Engineer: The target is a helix-turn-helix transcriptional regulator from Burkholderiaceae.

Target sequence: MSGTSKLDARLSSSCAQYTPVASHIVPEATAINGKHLIDPVLRLPEVLEIVRVGRTTLLKMVKDGTFPQPLHLTARIRVWRLSAVQKFLVSAEGE

Starting minibinder: SPSEAARRARMRRIIRIFRRLVAVVLRRSPYSKDAIRDYFRSFIEENFSPEVRPAAHAALDEVIAAA

The predicted pose of the binder on its target:
């Protein structure tokens, strides 16, 4: 268990340098998931399944800022964290 | 009234999106149904308005039971 921690320790330092805005949300997710909830990433087909809009509409919403910006795992693969899609849903509920 | 009808339509859309979000999480997450249910119960209470919460809890329970 401890043998893999050197990279993890550096990632922890990088997470501390990563814009800390995300850290105040992480503690709640950690508590739910038995300490360190993995916030799964969703690909475009899964996001389209959830929101039930067309691909072009969703991408326009990203460009317009009404849907969260994706992360690019590679040049060709865009993903969204579950937490980002959840924030979209909460914003839509309050509308 | 039209404004009440609009509000109910928005609530139904939110619940449909929520149901599908839960279903995707059940498919993608390595965690048990009980853990996912508890996570989403907390999510509902912390993020949805009192008007939406009963329908959201019912939807969550239905999706978990069907999984």
């Amino acid at each position: 268990m401890s043998g893999t921690s050197k990279l993890d320790a550096r990632l922890s330092s990088s997470c501390a340098q990563y814009t800390p805005v995300a850290s105040h949300i992480v503690p709640e997710a950690t508590a739910i998931n038995g300490k360190h909830l993995i916030d799964p990433v969703l690909r475009l087909p899964e996001v389209l399944e959830i929101v039930r809009v067309g691909r072009t509409t969703l991408l326009k919403m990203v460009k317009d800022g009404t849907f969260p910006q994706p992360l690019h795992l590679t040049a060709r693969i865009r993903v969204w964290r579950l937490s980002a899609v959840q924030k979209f849903l909460v914003s839509a509920e309050g509308e | 009234s039209p404004s009440e009808a609009a509000r109910r339509a928005r609530m139904r859309r939110i619940i449909r999106i929520f149901r599908r979000l839960v279903a995707v999480v059940l498919r993608r997450s390595p965690y048990s149904k009980d853990a996912i249910r508890d996570y989403f119960r907390s999510f509902i209470e912390e993020n949805f308005s009192p008007e939406v919460r009963p329908a959201a809890h019912a939807a969550l329970d239905e999706v978990i039971a069907a999984a």

Analyst: Every structure and outcome here is a computed prediction, with no experimental confirmation.

Engineer: The first mutant carries L21N and V52H. Binder L21, in helix 1, rests against target L82 and Q86, and V52, in helix 3, against target E93. By your best estimate, is binding strengthened, weakened or preserved?

Analyst: Greatly weakened, by this estimate, so the starting design remains the parent. No reliable binding arrangement emerges. A polar asparagine may suit the greasy surface of L82 poorly, but either mutation could be responsible.

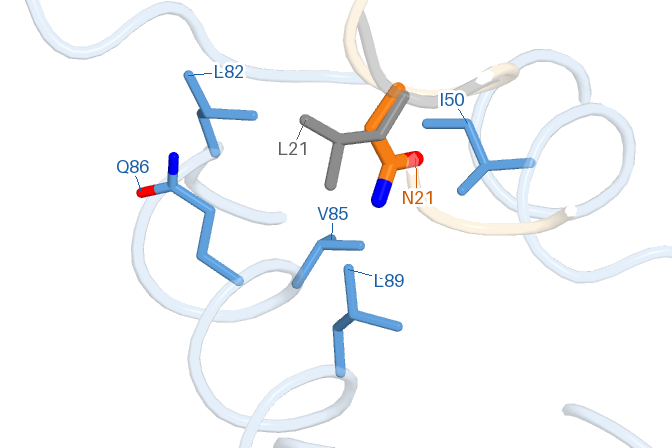
L21N overlaid on the parent's pose, with the old side chain gray, the new one orange, and target residues including L82 and Q86 blue. The close-ups each come from a single predicted structure, whose polar contacts are dashed; some don't hold up in repeat predictions, and the text doesn't count them.

Engineer: L21I alone changes that same leucine beside target L82 and Q86. Choose one label: beneficial, detrimental or neutral.

Analyst: Detrimental, as predicted. Isoleucine keeps both neighbors and adds target I50, but binder R20 loses its hydrogen bond to the backbone of target E49. Branching closer to the backbone may spoil the fit even when the side chain stays hydrophobic.

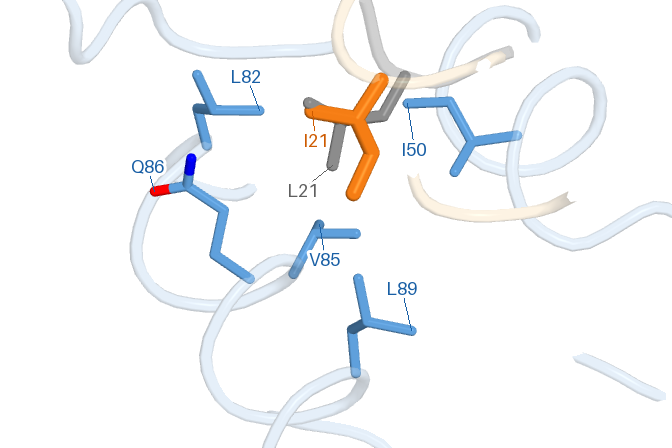
L21I among target I50, L82 and Q86.

Engineer: Binder F43, in helix 2, lies against target Q86 and V90. Does F43R strengthen or weaken the complex?

Analyst: It weakens the modelled complex. Arginine touches Q86 but not V90, and binder Y39 loses its hydrogen bond to Q86. A flexible, charged chain probably covers the valine less well than a flat, nonpolar ring.

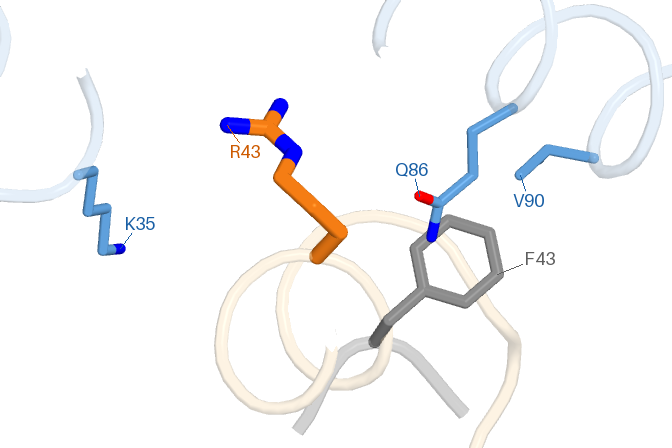
F43R near target Q86 and V90.

Engineer: What happens to binding with F43L and E46N? The first replaces that ring on target Q86 and V90, while the binder's E46, also in helix 2, has no lasting target contact.

Analyst: Predicted binding deteriorates sharply. The binder shifts, leucine misses V90, and binder Y39 loses hold of Q86. Leucine may lack the ring's reach, though its effect can't be separated from that of E46N.

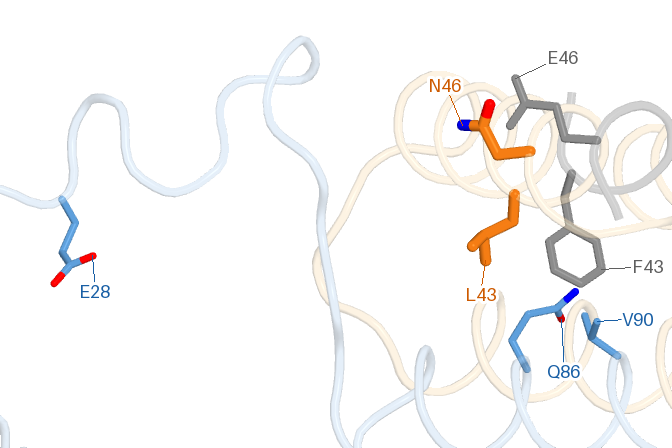
F43L and E46N with target E28, Q86 and V90.

Engineer: Binder Y31, in a loop, grazes target H36, L37 and I38, while D38, in helix 2, has no regular partner. Would you estimate that Y31E with D38E strengthens, weakens or preserves binding?

Analyst: Strengthens, by this estimate, and the mutant becomes the parent. Neither glutamate holds the target steadily. The binder resettles, with its L21 trading target Q86 for I50 and its V24 reaching target E46. The contacts offer no clear explanation for the gain.

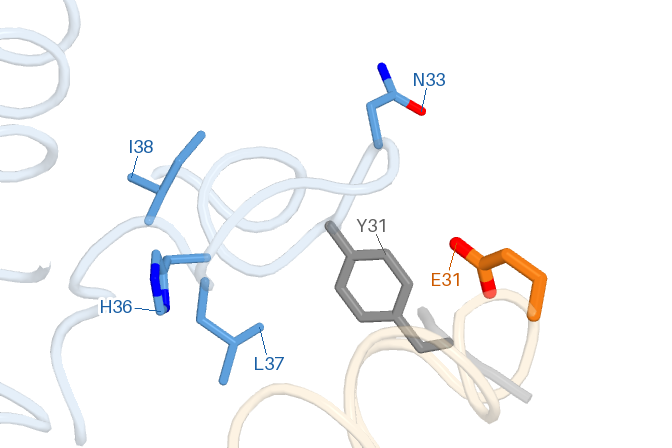
Y31E near target H36, L37 and I38.

Engineer: Binder V25, in helix 1, touches target L82, and S42, in helix 2, makes no stable contact. Is V25F with S42T beneficial, detrimental or neutral?

Analyst: Strongly detrimental in the prediction. Phenylalanine reaches target P40 and L42 as well as L82, while threonine stays unengaged. The binder moves, and its I14 leaves target L89. The larger ring may be levering helix 1 out of place.

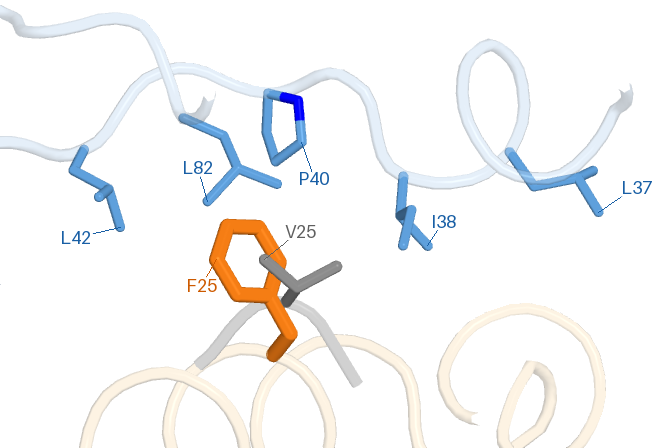
V25F beside target P40, L42 and L82.

Engineer: Binder Y39, in helix 2, leans on target L37 and hydrogen-bonds to Q86. Does Y39S strengthen or weaken the complex?

Analyst: It weakens the computed complex greatly. Serine touches target I32 and L37 in a shifted pose, without the bond to Q86. In this parent, the tyrosine may help hold the binder's orientation.

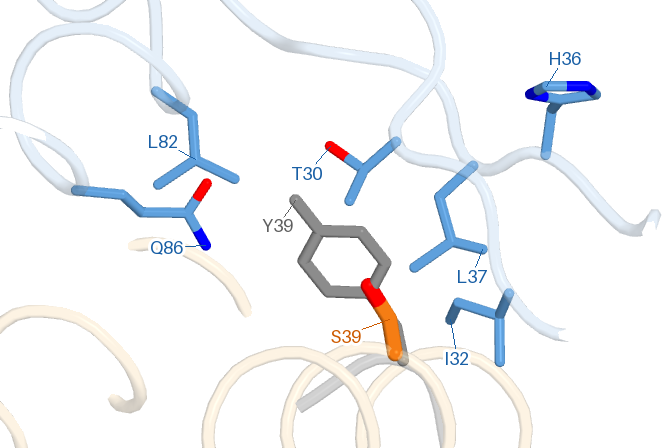
Y39S with target I32, L37 and Q86.

Engineer: What happens to binding with E46S and V52T? Binder E46 has no steady partner, and V52 sits against target E93.

Analyst: Binding is expected to improve, and both mutations pass into the parent. Threonine keeps the contact with E93 and adds a hydrogen bond, as the pose adjusts. A valine-like shape bearing a hydroxyl plausibly suits a neighboring glutamate, although S46, still unengaged, may contribute too.

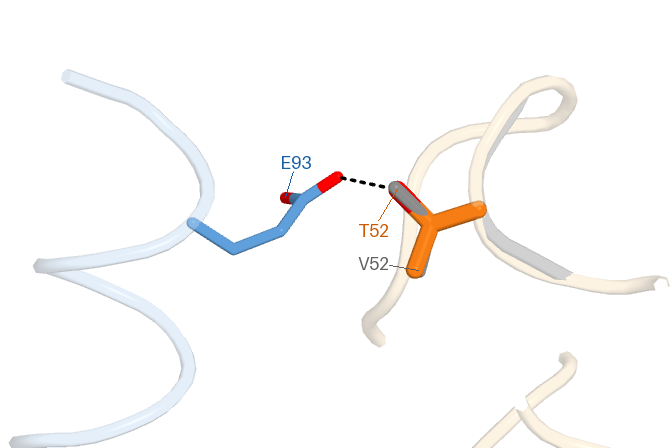
V52T beside target E93, with the old binder overlaid on the new pose.

Engineer: In helix 2, binder A35 touches target L37, and S46 has no consistent contact. Which label fits A35S with S46K: beneficial, detrimental or neutral?

Analyst: Neutral, by prediction, so the parent stays. Neither new residue engages the target steadily, which suggests that the alanine's contact with L37 is dispensable.

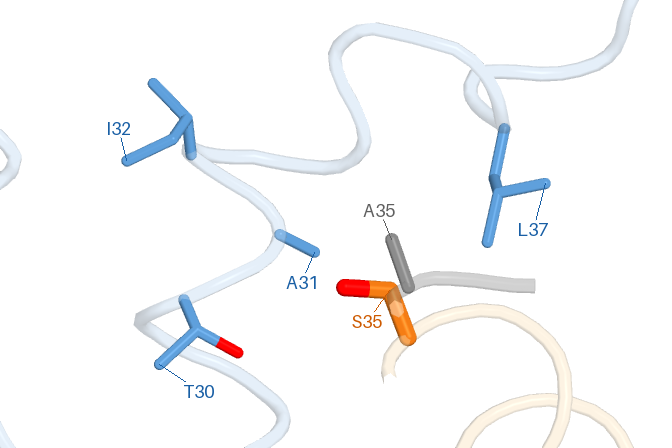
A35S near target I32 and L37.

Engineer: Binder I17, in helix 1, nestles against target I50 and L89. Does I17M strengthen or weaken the complex?

Analyst: It is predicted to do neither, and isn't kept. Methionine retains both partners and extends to target V51 and F88. The position seems to accept either hydrophobic chain, with no evident reward for extra reach.

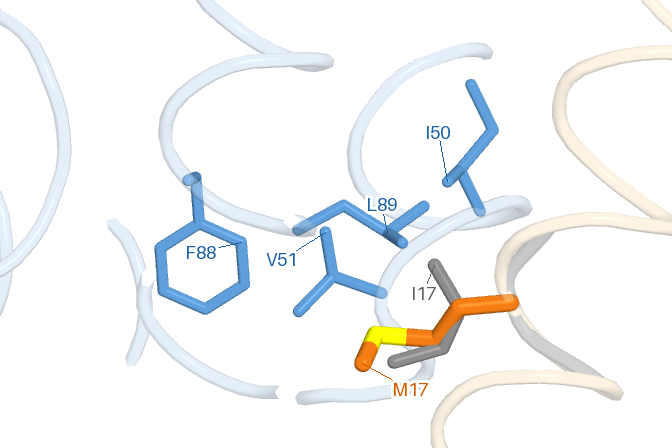
I17M among target I50, V51, F88 and L89, with the old binder overlaid on the new pose.

Engineer: Binder R20, in helix 1, hydrogen-bonds to the backbone of target E49 and I50 and lies against I50 and the like-charged R52. Binder L21 touches target I50 and L82. What happens with R20I and L21F?

Analyst: Predicted binding deteriorates severely, leaving no dependable pose. Isoleucine's side chain can't make those hydrogen bonds, and phenylalanine may crowd the leucine's site. Either or both could matter.

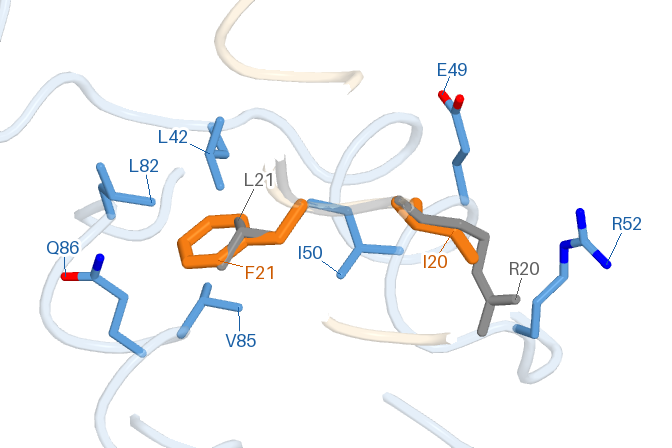
R20I and L21F overlaid on the parent's pose, near target E49, I50, R52 and L82.

Engineer: Binder A35 meets target L37, and F43 covers target Q86 and V90. What is your estimate for A35T with F43H: stronger, weaker or preserved binding?

Analyst: Weaker, by this estimate. Threonine keeps L37, and histidine hydrogen-bonds to Q86 but gives up V90. Binder R10 also loses its bond to the backbone of target E95. The loss of V90 echoes F43R, suggesting that a polar bond doesn't replace nonpolar coverage, though A35T may play a part.

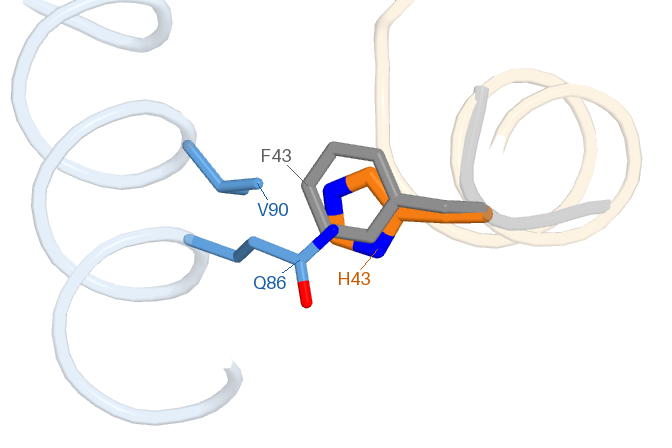
F43H with target Q86 and V90, with the old binder overlaid on the new pose.

Engineer: In the current parent, binder Y39 lies against target L37 and Q86 and hydrogen-bonds to the latter. Is Y39S beneficial, detrimental or neutral here?

Analyst: Beneficial in this prediction, and it joins the parent. Serine and binder I36 both meet target I38, while binder F40 reaches target L82 and L21 reaches target V85. The small side chain may let its hydrophobic neighbors settle closer. Only E46S and V52T distinguish this background from the one where Y39S does harm, so its effect appears to depend on how the binder is already seated.

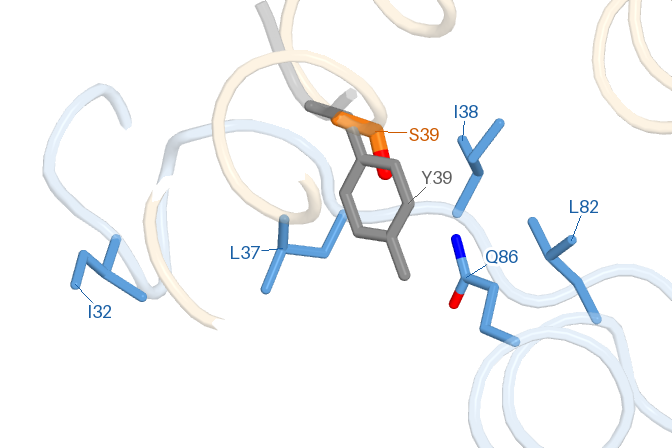
Y39S with target L37, I38, L82 and Q86.

Engineer: In helix 2, binder F40 now touches target L82, and F43 still spans target Q86 and V90. Does F40L with F43I strengthen or weaken the complex?

Analyst: It weakens the modelled complex substantially. Leucine keeps L82, while isoleucine meets L82 and Q86 but misses V90. Binder L21 also loses target V85, and F48 loses target L89. One or both rings probably support the surrounding fit.

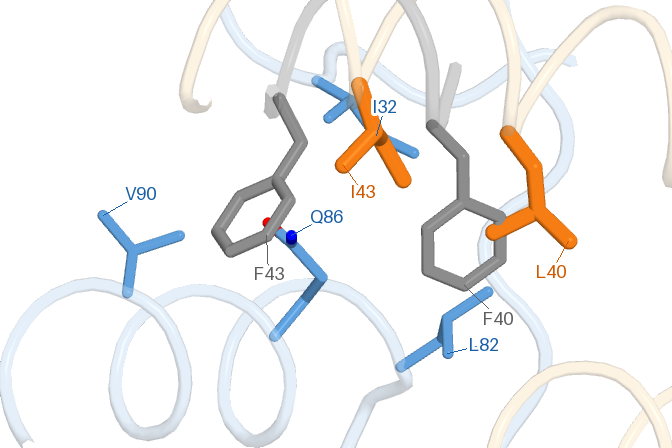
F40L and F43I near target L82, Q86 and V90.

Engineer: What happens to binding with R20V and T52Y? Binder R20 bonds to the backbone of target E49 and I50, and T52 to target E93.

Analyst: Binding is expected to deteriorate markedly. Valine and tyrosine touch those same partners, but the hydrogen bonds vanish at both positions. That loss is the likely cost, though each mutation's share is unknown.

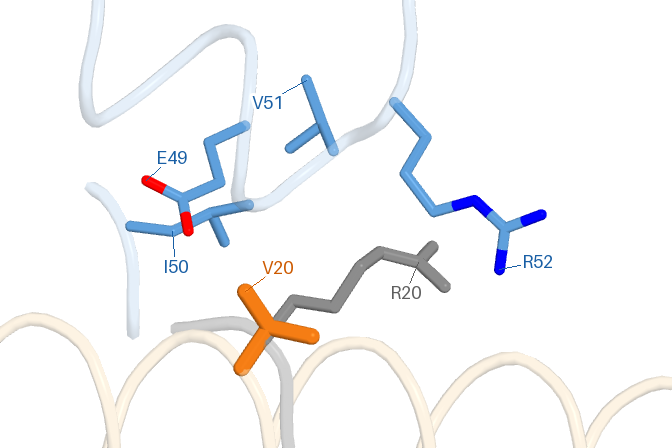
R20V beside target E49, I50 and R52.

Engineer: R20Y alone replaces that backbone-bonding arginine. Do you estimate that it strengthens, weakens or preserves binding?

Analyst: Weakens it greatly, by this estimate. Tyrosine still lies against target I50 and R52 but makes neither backbone bond. Those bonds apparently outweigh any repulsion between the binder's arginine and the target's.

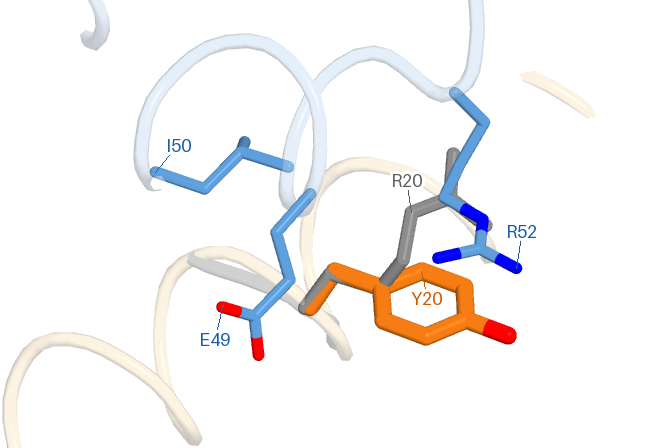
R20Y beside target E49, I50 and R52, with the old binder overlaid on the new pose.

Engineer: E31Y and E38D restore the starting residues at two binder positions without steady target contacts. Beneficial, detrimental or neutral?

Analyst: Neutral, as computed, so the parent keeps its glutamates. Tyrosine rests on target I38 and P40, and aspartate brushes target K35. The glutamate pair's earlier advantage seems to depend on the background too.

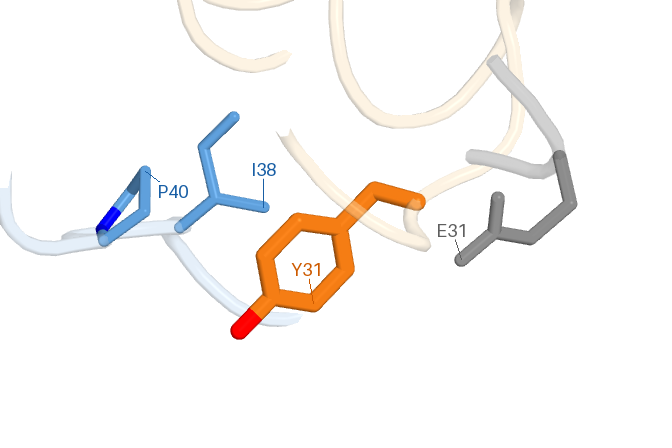
E31Y near target I38 and P40, with the old binder overlaid on the new pose.

Engineer: Binder V24, in helix 1, fits against target E46, E49 and I50, near the backbone bonds made by R20. Does R20Q with V24W strengthen or weaken the complex?

Analyst: It weakens the predicted complex severely. Glutamine makes neither bond, and tryptophan leaves E49 while spreading to target P40 and L42. The binder shifts, and its R28 loses a bond to the backbone of target V41. Shorter reach at 20 and excess bulk at 24 could both contribute.

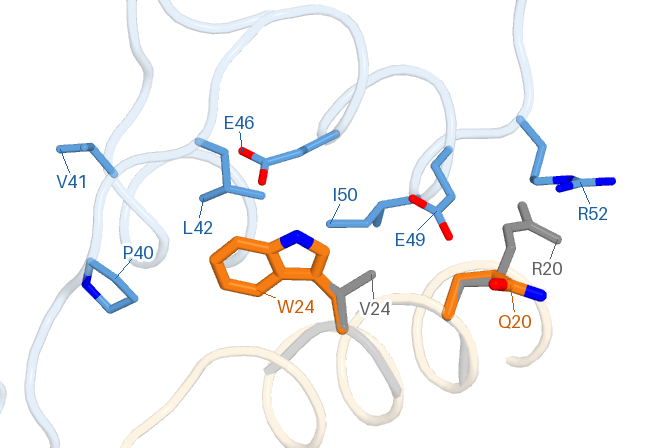
R20Q and V24W near target P40, L42, E49 and I50, with the old binder overlaid on the new pose.

Engineer: Binder L21 sits among target I50, L82 and V85, and N47, in helix 2, touches target V90. What happens with L21G and N47K?

Analyst: Predicted binding deteriorates steeply. In a shifted pose, glycine only skims the target, lysine finds no stable partner, and binder I14 loses target L89 and A92. A new salt bridge from binder R13 to target E93 doesn't compensate. Glycine probably leaves a hydrophobic gap and may loosen the helix, though N47K could share the blame.

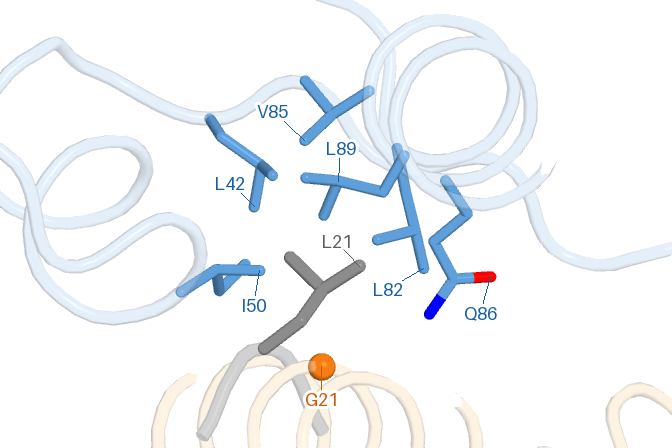
L21G among target I50, L82, V85 and Q86.

Engineer: Which design comes out best overall?

Analyst: The parent carrying Y31E, D38E, Y39S, E46S and V52T. It is predicted to be far better than the start, with a confidently modelled interface.

Final sequence: SPSEAARRARMRRIIRIFRRLVAVVLRRSPESKDAIRESFRSFIESNFSPETRPAAHAALDEVIAAA

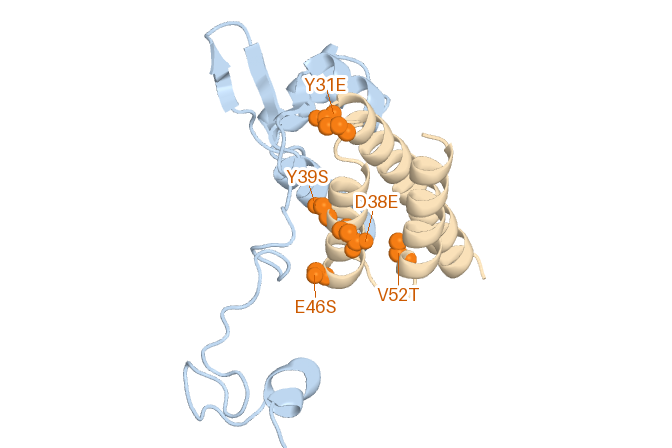
The whole final complex, with the target pale blue, the binder pale orange, and side chains that differ from the start as orange spheres.

Engineer: What does this target want from a binder?

Analyst: The predictions favor a closely fitted hydrophobic face on helix 1, with binder I14, I17, F18, L21, V24 and V25 covering the target's patch around I50, L82, V85 and L89. Leucine is preferred at 21, even over isoleucine, while 17 also tolerates methionine. On helix 2 they favor phenylalanine at 43, since every replacement tried loses target V90.

Polar contacts border that face. Binder R20 bonds to the backbone of target E49 and I50, and every mutant lacking it fares far worse. Binder R27 and R28 form salt bridges with target E49 and E46, respectively, though neither is tested by mutation. Binder S49 and T52 hydrogen-bond to target E93. Serine at 39 is favored only with E46S and V52T in place, while the changes tried at 31 and 38 matter little in the final background.

The predictions argue against removing R20 or F43 and, on the evidence of paired mutations, against large rings at 21, 24 or 25 and a polar residue or glycine at 21. Reaching more of the target is no advantage in itself, so they favor side chains that preserve the existing fit.